The target is a ParB/Sulfiredoxin domain-containing protein from the Microgenomates group.

Target sequence: MIQELPPIIQQVGFDFPFDFENDPKKIWLIELPVFKIPIGRLTWHLETPFWSSENGYYDLSPKQLLESPELSPYHYQKTITANLDYPIDYVFYKGRDKIIDGLHRLTKANILGMEKVLVREVPLKTLLRVIGSL

Starting nanobody, numbered sequentially along the chain: QVQLVESGGGLVQAGGSLRLSCAASGYTQDVLAYGWFRQAPGKEREGVAAMDLKRGTPLYADSVKGRFTISRDKGKNTVYLQMDSLKPEDTATYYCAAIFPGSPNFGYTQWGQGTQVTVSS

Modelled complex:
């Protein structure tokens, strides 16, 4: 049974069942164009608690992690070792570009001051079909 | 309210080295990260190295990894960029910048005036 996302995540437009741990892997197998976009289209994610601390649940934003890395050594290590050659997957939904995979890459790119990031746009219909909502 | 002043730029031959300094003054207690950026004429500004201040982990752009080293002297509120094995394509104005907790979109909002680095063939 698919669990609903927390209200704070739904409020930013993830208002359908989505498993951030497993659903991105289903998208990796799809052939999609790779291109660059301005990082500013995605940086709103850096202030939203898409991550969990070791004893929390959707309680840790990338900004909070940089302010207090001890809250998640796991997410900190994944951020500093992220490989920026891999594109960030996003969907345009309800007026915003929403990351479905690559938040560690975005966070690293932002700290490095990159103005553009490598992405793939996942069409909404494709996303919903892959995660079983169609 | 941080003032950032770069120094140490100059003319150097390919294969040479330079060390850039960024002196930070004012309200430095809350800085989350320092970054070094460069901009050549007619090109976009690009980040080359960054250091978060909680853990001190250095991060590098691929174009400079292995050749440039970012470091910090806490006692002098100074961030350095050691540039080794310099190439003509490293020619640019180099800027120091800082991230604060209150920065919109968690971005670099405090910038120095820049220092020129010119690498001749």
């Amino acid at each position: 049974m698919i669990q609903e996302l927390p209200p704070i995540i739904q409020q930013v437009g993830f208002d359908f069942p989505f498993d951030f741990e497993n659903d991105p892997k289903k998208i990796w197998l799809i052939e999609l164009p790779v291109f660059k976009i301005p990082i500013g289209r995605l940086t709103w994610h850096l202030e939203t608690p898409f991550w969990s601390s070791e004893n929390g649940y959707y309680d840790l934003s990338p900004k909070q992690l940089l302010e207090s890395p001890e809250l998640s050594p796991y997410h900190y290590q994944k951020t500093i070792t992220a490989n920026l050659d891999y594109p960030i997957d996003y969907v345009f939904y309800k007026g915003r570009d929403k990351i479905i995979d690559g938040l560690h890459r975005l966070t690293k790119a932002n700290i490095l001051g990159m103005e553009k990031v490598l992405v793939r746009e996942v069409p909404l219909k494709t996303l919903l079909r892959v995660i079983g909502s169609l | 309210q941080v003032q950032l002043v770069e120094s140490g730029g100059g003319l150097v031959q390919a294969g040479g080295s330079l060390r850039l300094s960024c002196a930070a003054s004012g309200y430095t207690q809350d800085v989350l990260a320092y970054g070094w950026f460069r901009q050549a004429p007619g090109k976009e500004r690009e980040g080359v190295a960054a250091m978060d201040l909680k853990r001190g982990t250095p991060l590098y752009a691929d174009s400079v990894k292995g050749r440039f080293t970012i470091s910090r002297d806490k006692g002098k509120n100074t961030v350095y960029l050691q540039m080794d094995s310099l190439k003509p394509e490293d020619t640019a104005t180099y800027y120091c910048a800082a991230i604060f907790p209150g920065s919109p979109n968690f971005g670099y909002t405090q910038w120095g005036q820049g220092t020129q680095v010119t690498v001749s063939s």

All structures and outcomes here are computed, not measured, and real binding may differ.

## Candidate 1: R55S

R55S in CDR2 has a strongly negative predicted effect, so the starting design remains the reference. The binder's Arg55 lies against the target's Pro69 and Tyr76, whereas the serine variant cannot be placed reliably on the target. Serine is probably too short to cover those two rings.

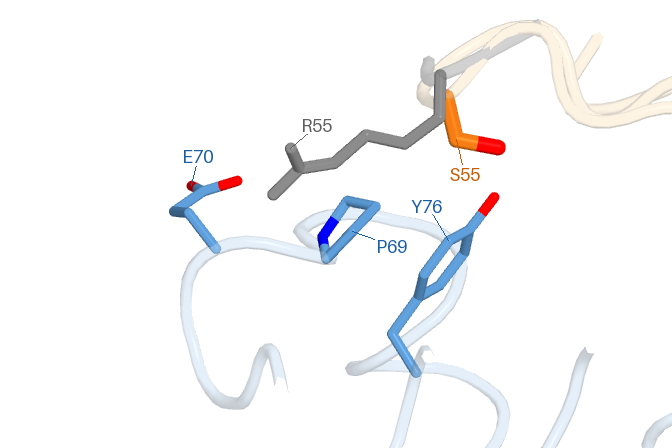
R55S overlaid on the reference pose, with the old side chain in gray, the new one in orange, and target Pro69, Glu70 and Tyr76 in blue. Only one of the repeated predictions is pictured each time, with dashes for its possible hydrogen bonds; the discussion ignores those that don't recur across predictions.

## Candidate 2: P101S

With P101S in CDR3, predicted affinity is higher, and this becomes the reference. Proline and serine both make a backbone hydrogen bond to the target's Lys63, so the contacts do not explain the gain. Removing the proline ring may let the loop settle more comfortably.

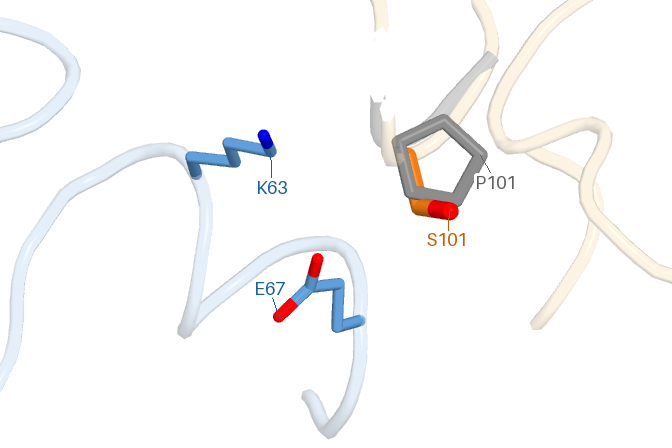
P101S beside target Lys63 and Glu67.

## Candidate 3: T28I, R55G, N105R, F106L

Together, T28I, R55G, N105R and F106L are computed to be very unfavorable, and no dependable pose emerges. In the reference, Thr28 in CDR1 has no steady contact. In CDR3, Asn105 makes a backbone hydrogen bond to target Glu47, and Phe106 rests on target Leu46, Lys63 and Leu66. No single cause is isolated, although glycine strips away the position 55 side chain that appears to matter in candidate 1.

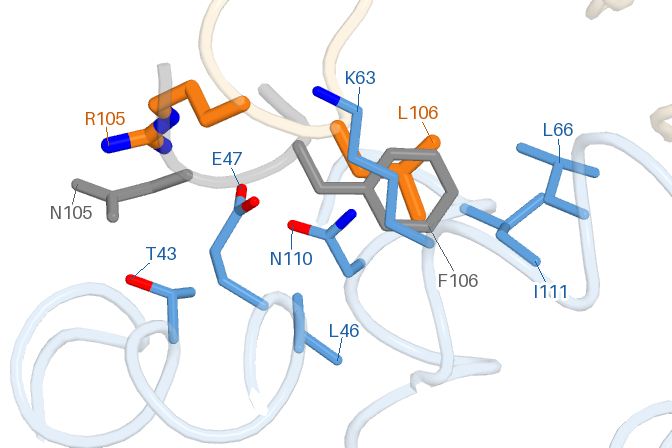
F106L and N105R among target Thr43, Leu46, Glu47, Lys63, Leu66, Asn110 and Ile111.

## Candidate 4: N105L

Predicted affinity falls with N105L, and the change is dropped. The backbone hydrogen bond to target Glu47 survives, leaving no obvious explanation in the contacts. A polar amide may suit the neighborhood of this acidic residue better than leucine does.

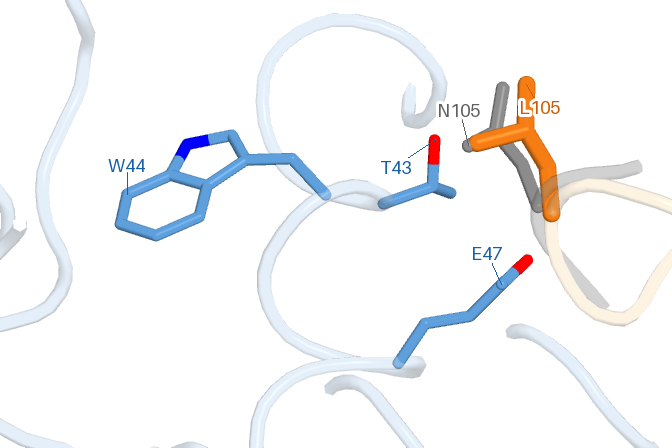
N105L near target Thr43, Trp44 and Glu47.

## Candidate 5: D52P

D52P in CDR2 lowers predicted affinity sharply. Proline still touches target Leu66 and Tyr76 but lacks the aspartate's hydrogen bond to Tyr76. The binder's Lys54 also leaves target Glu67 and Pro69, and Arg55 leaves Pro69. New contacts elsewhere, including framework Phe37 and Gly47 with target Leu112, do not compensate. The pattern suggests that proline distorts CDR2 and shifts the binder.

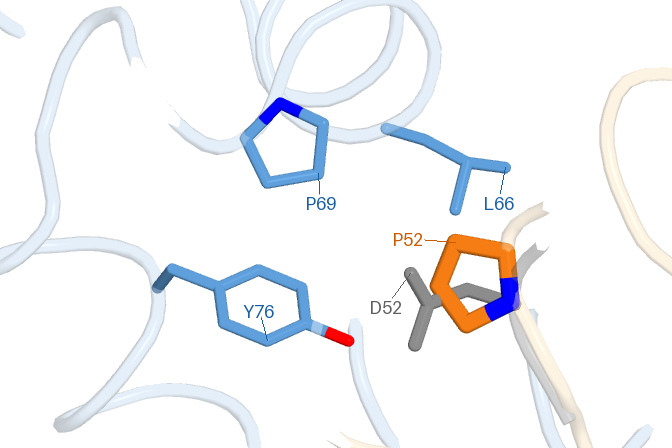
D52P with target Leu66, Pro69 and Tyr76.

## Candidate 6: L32Y

For L32Y in CDR1, the predicted effect is strongly negative. Leucine sits against the target's Glu67, while tyrosine leaves the binding mode uncertain. The larger aromatic ring may not fit against this helix.

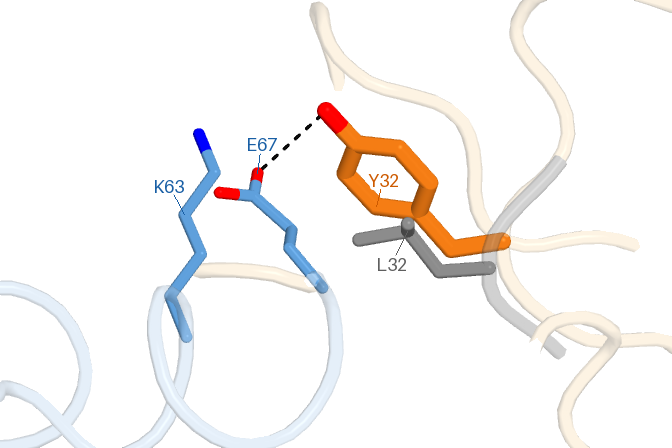
L32Y next to target Lys63 and Glu67.

## Candidate 7: F106L

F106L on its own is computed to be favorable and joins P101S in the reference. Leucine keeps the packing on target Leu46, Lys63 and Leu66 and the backbone hydrogen bond to Asn110, though not the one to Glu47. The binder's Leu32 now reaches target Leu66, and its Asn105 reaches Thr43, while its Leu59 and Tyr108 lose target Ile80 and Gly113, respectively. A smaller hydrophobic side chain may let the neighboring residues move closer. This change alone is therefore unlikely to account for candidate 3.

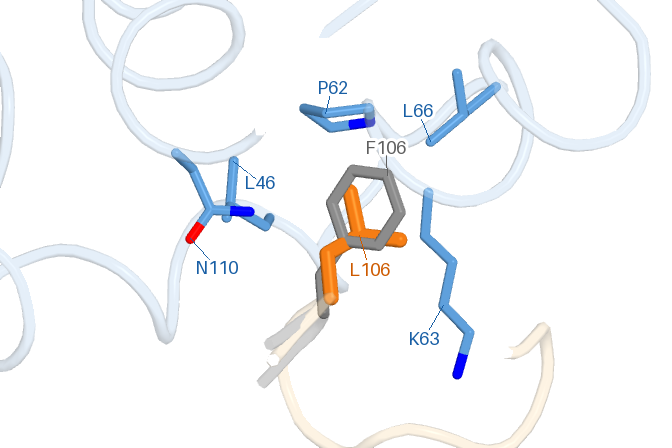
F106L surrounded by target Leu46, Pro62, Lys63, Leu66 and Asn110.

## Candidate 8: N105L

When N105L is made on the updated reference, predicted affinity is much lower. Asparagine here touches target Thr43 as well as bonding to Glu47 through the backbone, and the leucine variant has no trustworthy pose. Both backgrounds thus favor asparagine, perhaps for its polarity or its influence on loop shape.

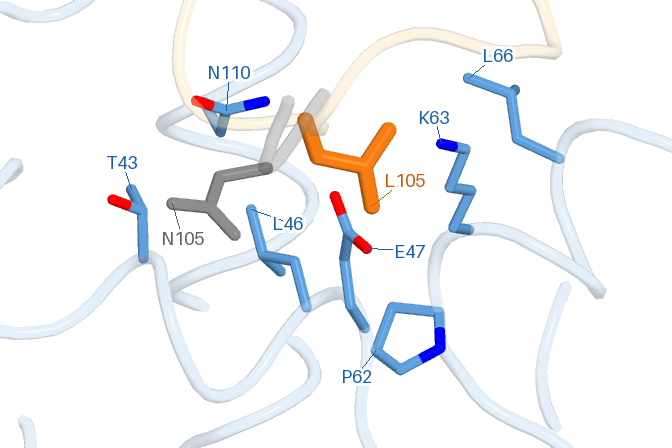
N105L overlaid on the reference pose, near target Thr43, Leu46, Glu47, Lys63 and Asn110.

## Candidate 9: I99Y

I99Y in CDR3 is computed to be highly unfavorable. Isoleucine only grazes the target's Asn110, whereas tyrosine hydrogen-bonds to it and packs against both it and Leu66. The binder's Leu59 and Tyr108 also regain their lost contacts. However, its Asp52 no longer touches target Leu66, and its Asn105 loses both Thr43 and Glu47. The bulky ring seems to make its own contacts at the expense of more useful ones.

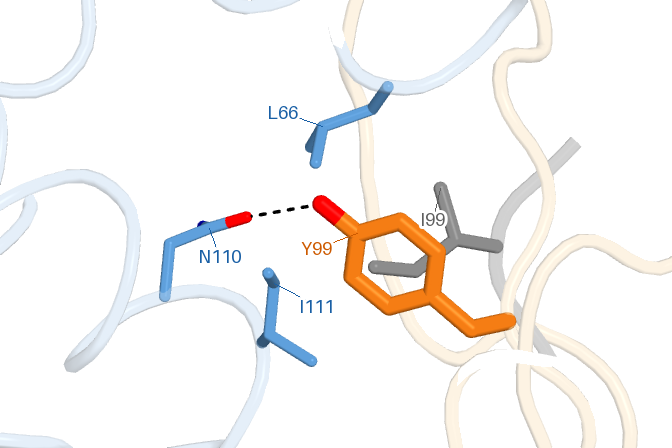
I99Y facing target Leu66, Asn110 and Ile111.

## Candidate 10: L32A, D52Q, L59S, N105G

Combining L32A, D52Q, L59S and N105G makes predicted affinity fall steeply, with no clear docking arrangement. All four positions touch the target in the reference, including Leu32 on target Leu66 and Glu67, and Leu59 in CDR2 on target Lys108 and Ile111. Shortening both leucines plausibly removes needed hydrophobic surface, but the four effects cannot be separated.

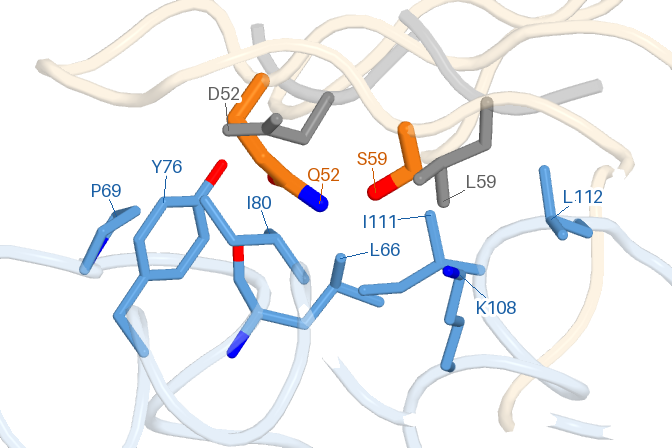
D52Q and L59S near target Leu66, Tyr76, Ile80, Lys108, Ile111 and Leu112.

## Candidate 11: R55L

R55L leaves predicted affinity about the same, and the reference stands. Leucine covers target Pro69 and Tyr76 as arginine does. Set beside the serine result, this suggests that the site needs enough nonpolar side chain to reach the rings, and that the positive charge is dispensable.

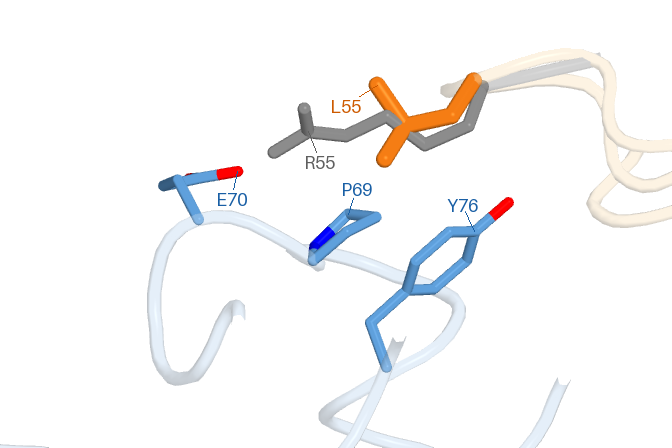
R55L by target Pro69, Glu70 and Tyr76.

## Candidate 12: S101A

The predicted effect of S101A is neutral, so serine stays. The backbone hydrogen bond to target Lys63 persists, and the binder's Leu59 picks up target Ile80. Since alanine serves equally well, the earlier gain probably comes from removing proline more than from adding a hydroxyl.

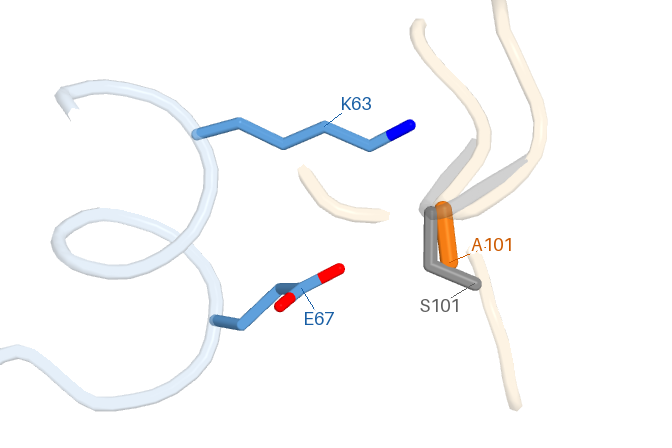
S101A beside target Lys63 and Glu67.

## Candidate 13: L32I

With L32I, predicted affinity is essentially unchanged, and leucine is retained. Isoleucine meets the same target residues, Leu66 and Glu67. Elsewhere, the binder's Leu59 gains target Ile80 while its Asp52 loses Leu66. Position 32 appears to accept either branching pattern at this size.

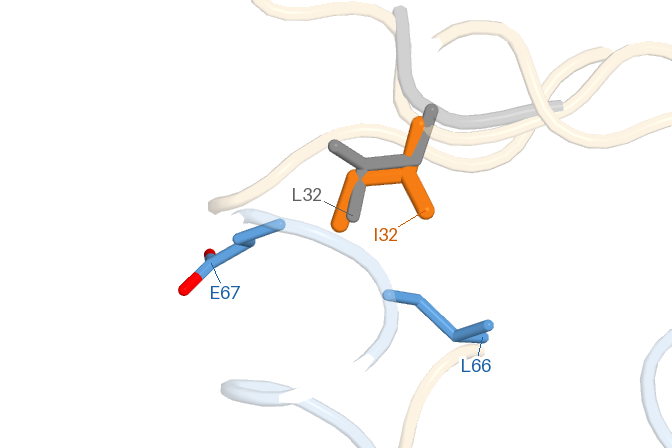
L32I against target Leu66 and Glu67.

## Candidate 14: A33V, D52L, R55L, G102S

Predicted affinity rises with A33V, D52L, R55L and G102S, and all four enter the reference. Leu52 gives up the hydrogen bond to target Tyr76 but extends its packing from Leu66 and Tyr76 to Ile111. Leu55 stays on target Pro69 and Tyr76. Val33 in CDR1 newly brushes target Leu66 and Ile111, and Ser102 in CDR3, like the glycine before it, only skims Lys63. The binder's Thr57 and Leu59 add packing on target Tyr76 and Ile80, respectively.

Fuller coverage of this hydrophobic patch is a plausible reason, though no single change can be credited and R55L alone is neutral. The result also suggests that the lost hydrogen bond is not the main problem with D52P.

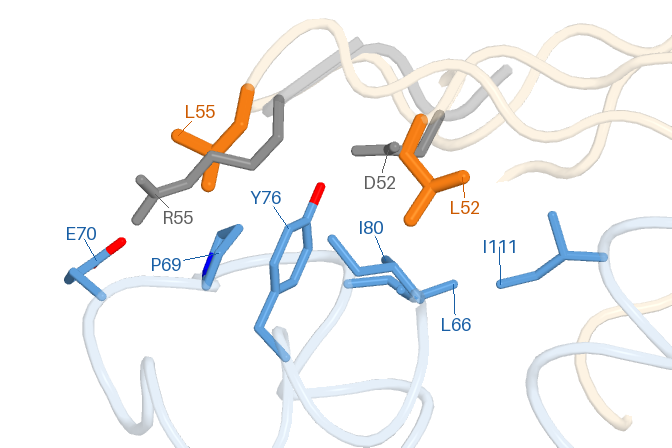
D52L and R55L with target Leu66, Pro69, Glu70, Tyr76, Ile80 and Ile111.

## Candidate 15: V33L, K54F, T57M, Y108V

The combination of V33L, K54F, T57M and Y108V has a large negative predicted effect and is not kept. Its placement on the target is uncertain. Methionine and valine cannot reproduce the side-chain hydrogen bonds from Thr57 to target Tyr76 and from Tyr108 to the backbone of target Ile111. Phenylalanine also replaces a lysine beside the acidic target Glu67, and leucine adds bulk at position 33. Any of these could contribute.

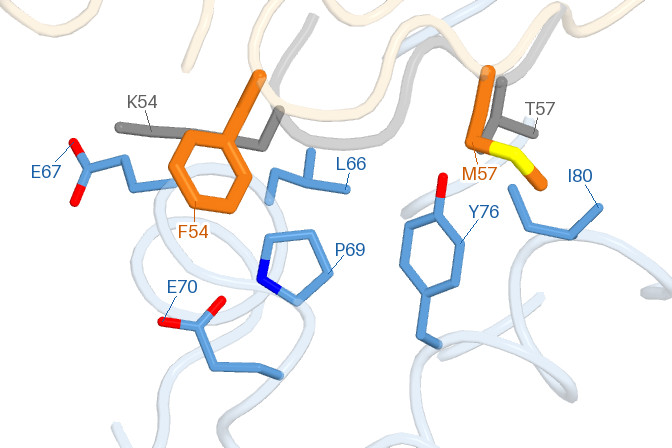
K54F and T57M near target Leu66, Glu67, Pro69, Glu70, Tyr76 and Ile80.

## Final design

Candidate 14 is the best overall, carrying A33V, D52L, R55L, P101S, G102S and F106L. Its predicted affinity is much higher than that of the starting nanobody, and its interface is modelled with confidence.

Final sequence: QVQLVESGGGLVQAGGSLRLSCAASGYTQDVLVYGWFRQAPGKEREGVAAMLLKLGTPLYADSVKGRFTISRDKGKNTVYLQMDSLKPEDTATYYCAAIFSSSPNLGYTQWGQGTQVTVSS

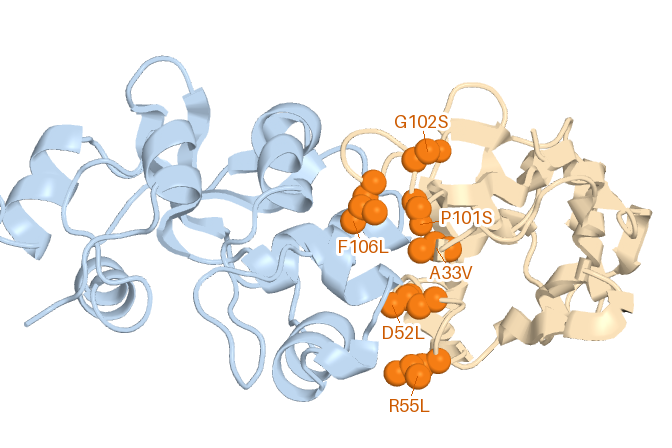
The final complex, with the target in pale blue, the binder in pale orange, and side chains that differ from the start as orange spheres.

## What this target wants

The predictions favor medium-sized aliphatic side chains over the target's largely helical surface. Binder Leu32, Leu52 and Leu106 converge on target Leu66, with isoleucine also accepted at 32. Position 55 needs enough length to cover target Pro69 and Tyr76, which leucine or arginine provides. Binder Leu59 covers target Ile80, Lys108, Ile111 and Leu112.

Around this core, the favored design keeps Asn105 by target Thr43 and Glu47, and a small residue other than proline at 101, by target Lys63. It also retains binder Lys54 near target Glu67 and the hydrogen-bonding side chains of binder Thr57 and Tyr108, although these three are never changed individually.

The predictions argue against tyrosine at binder positions 32 or 99, proline at 52, a very short side chain at 55 and leucine at 105. Added bulk appears useful only when the surrounding loops keep their hold on the target.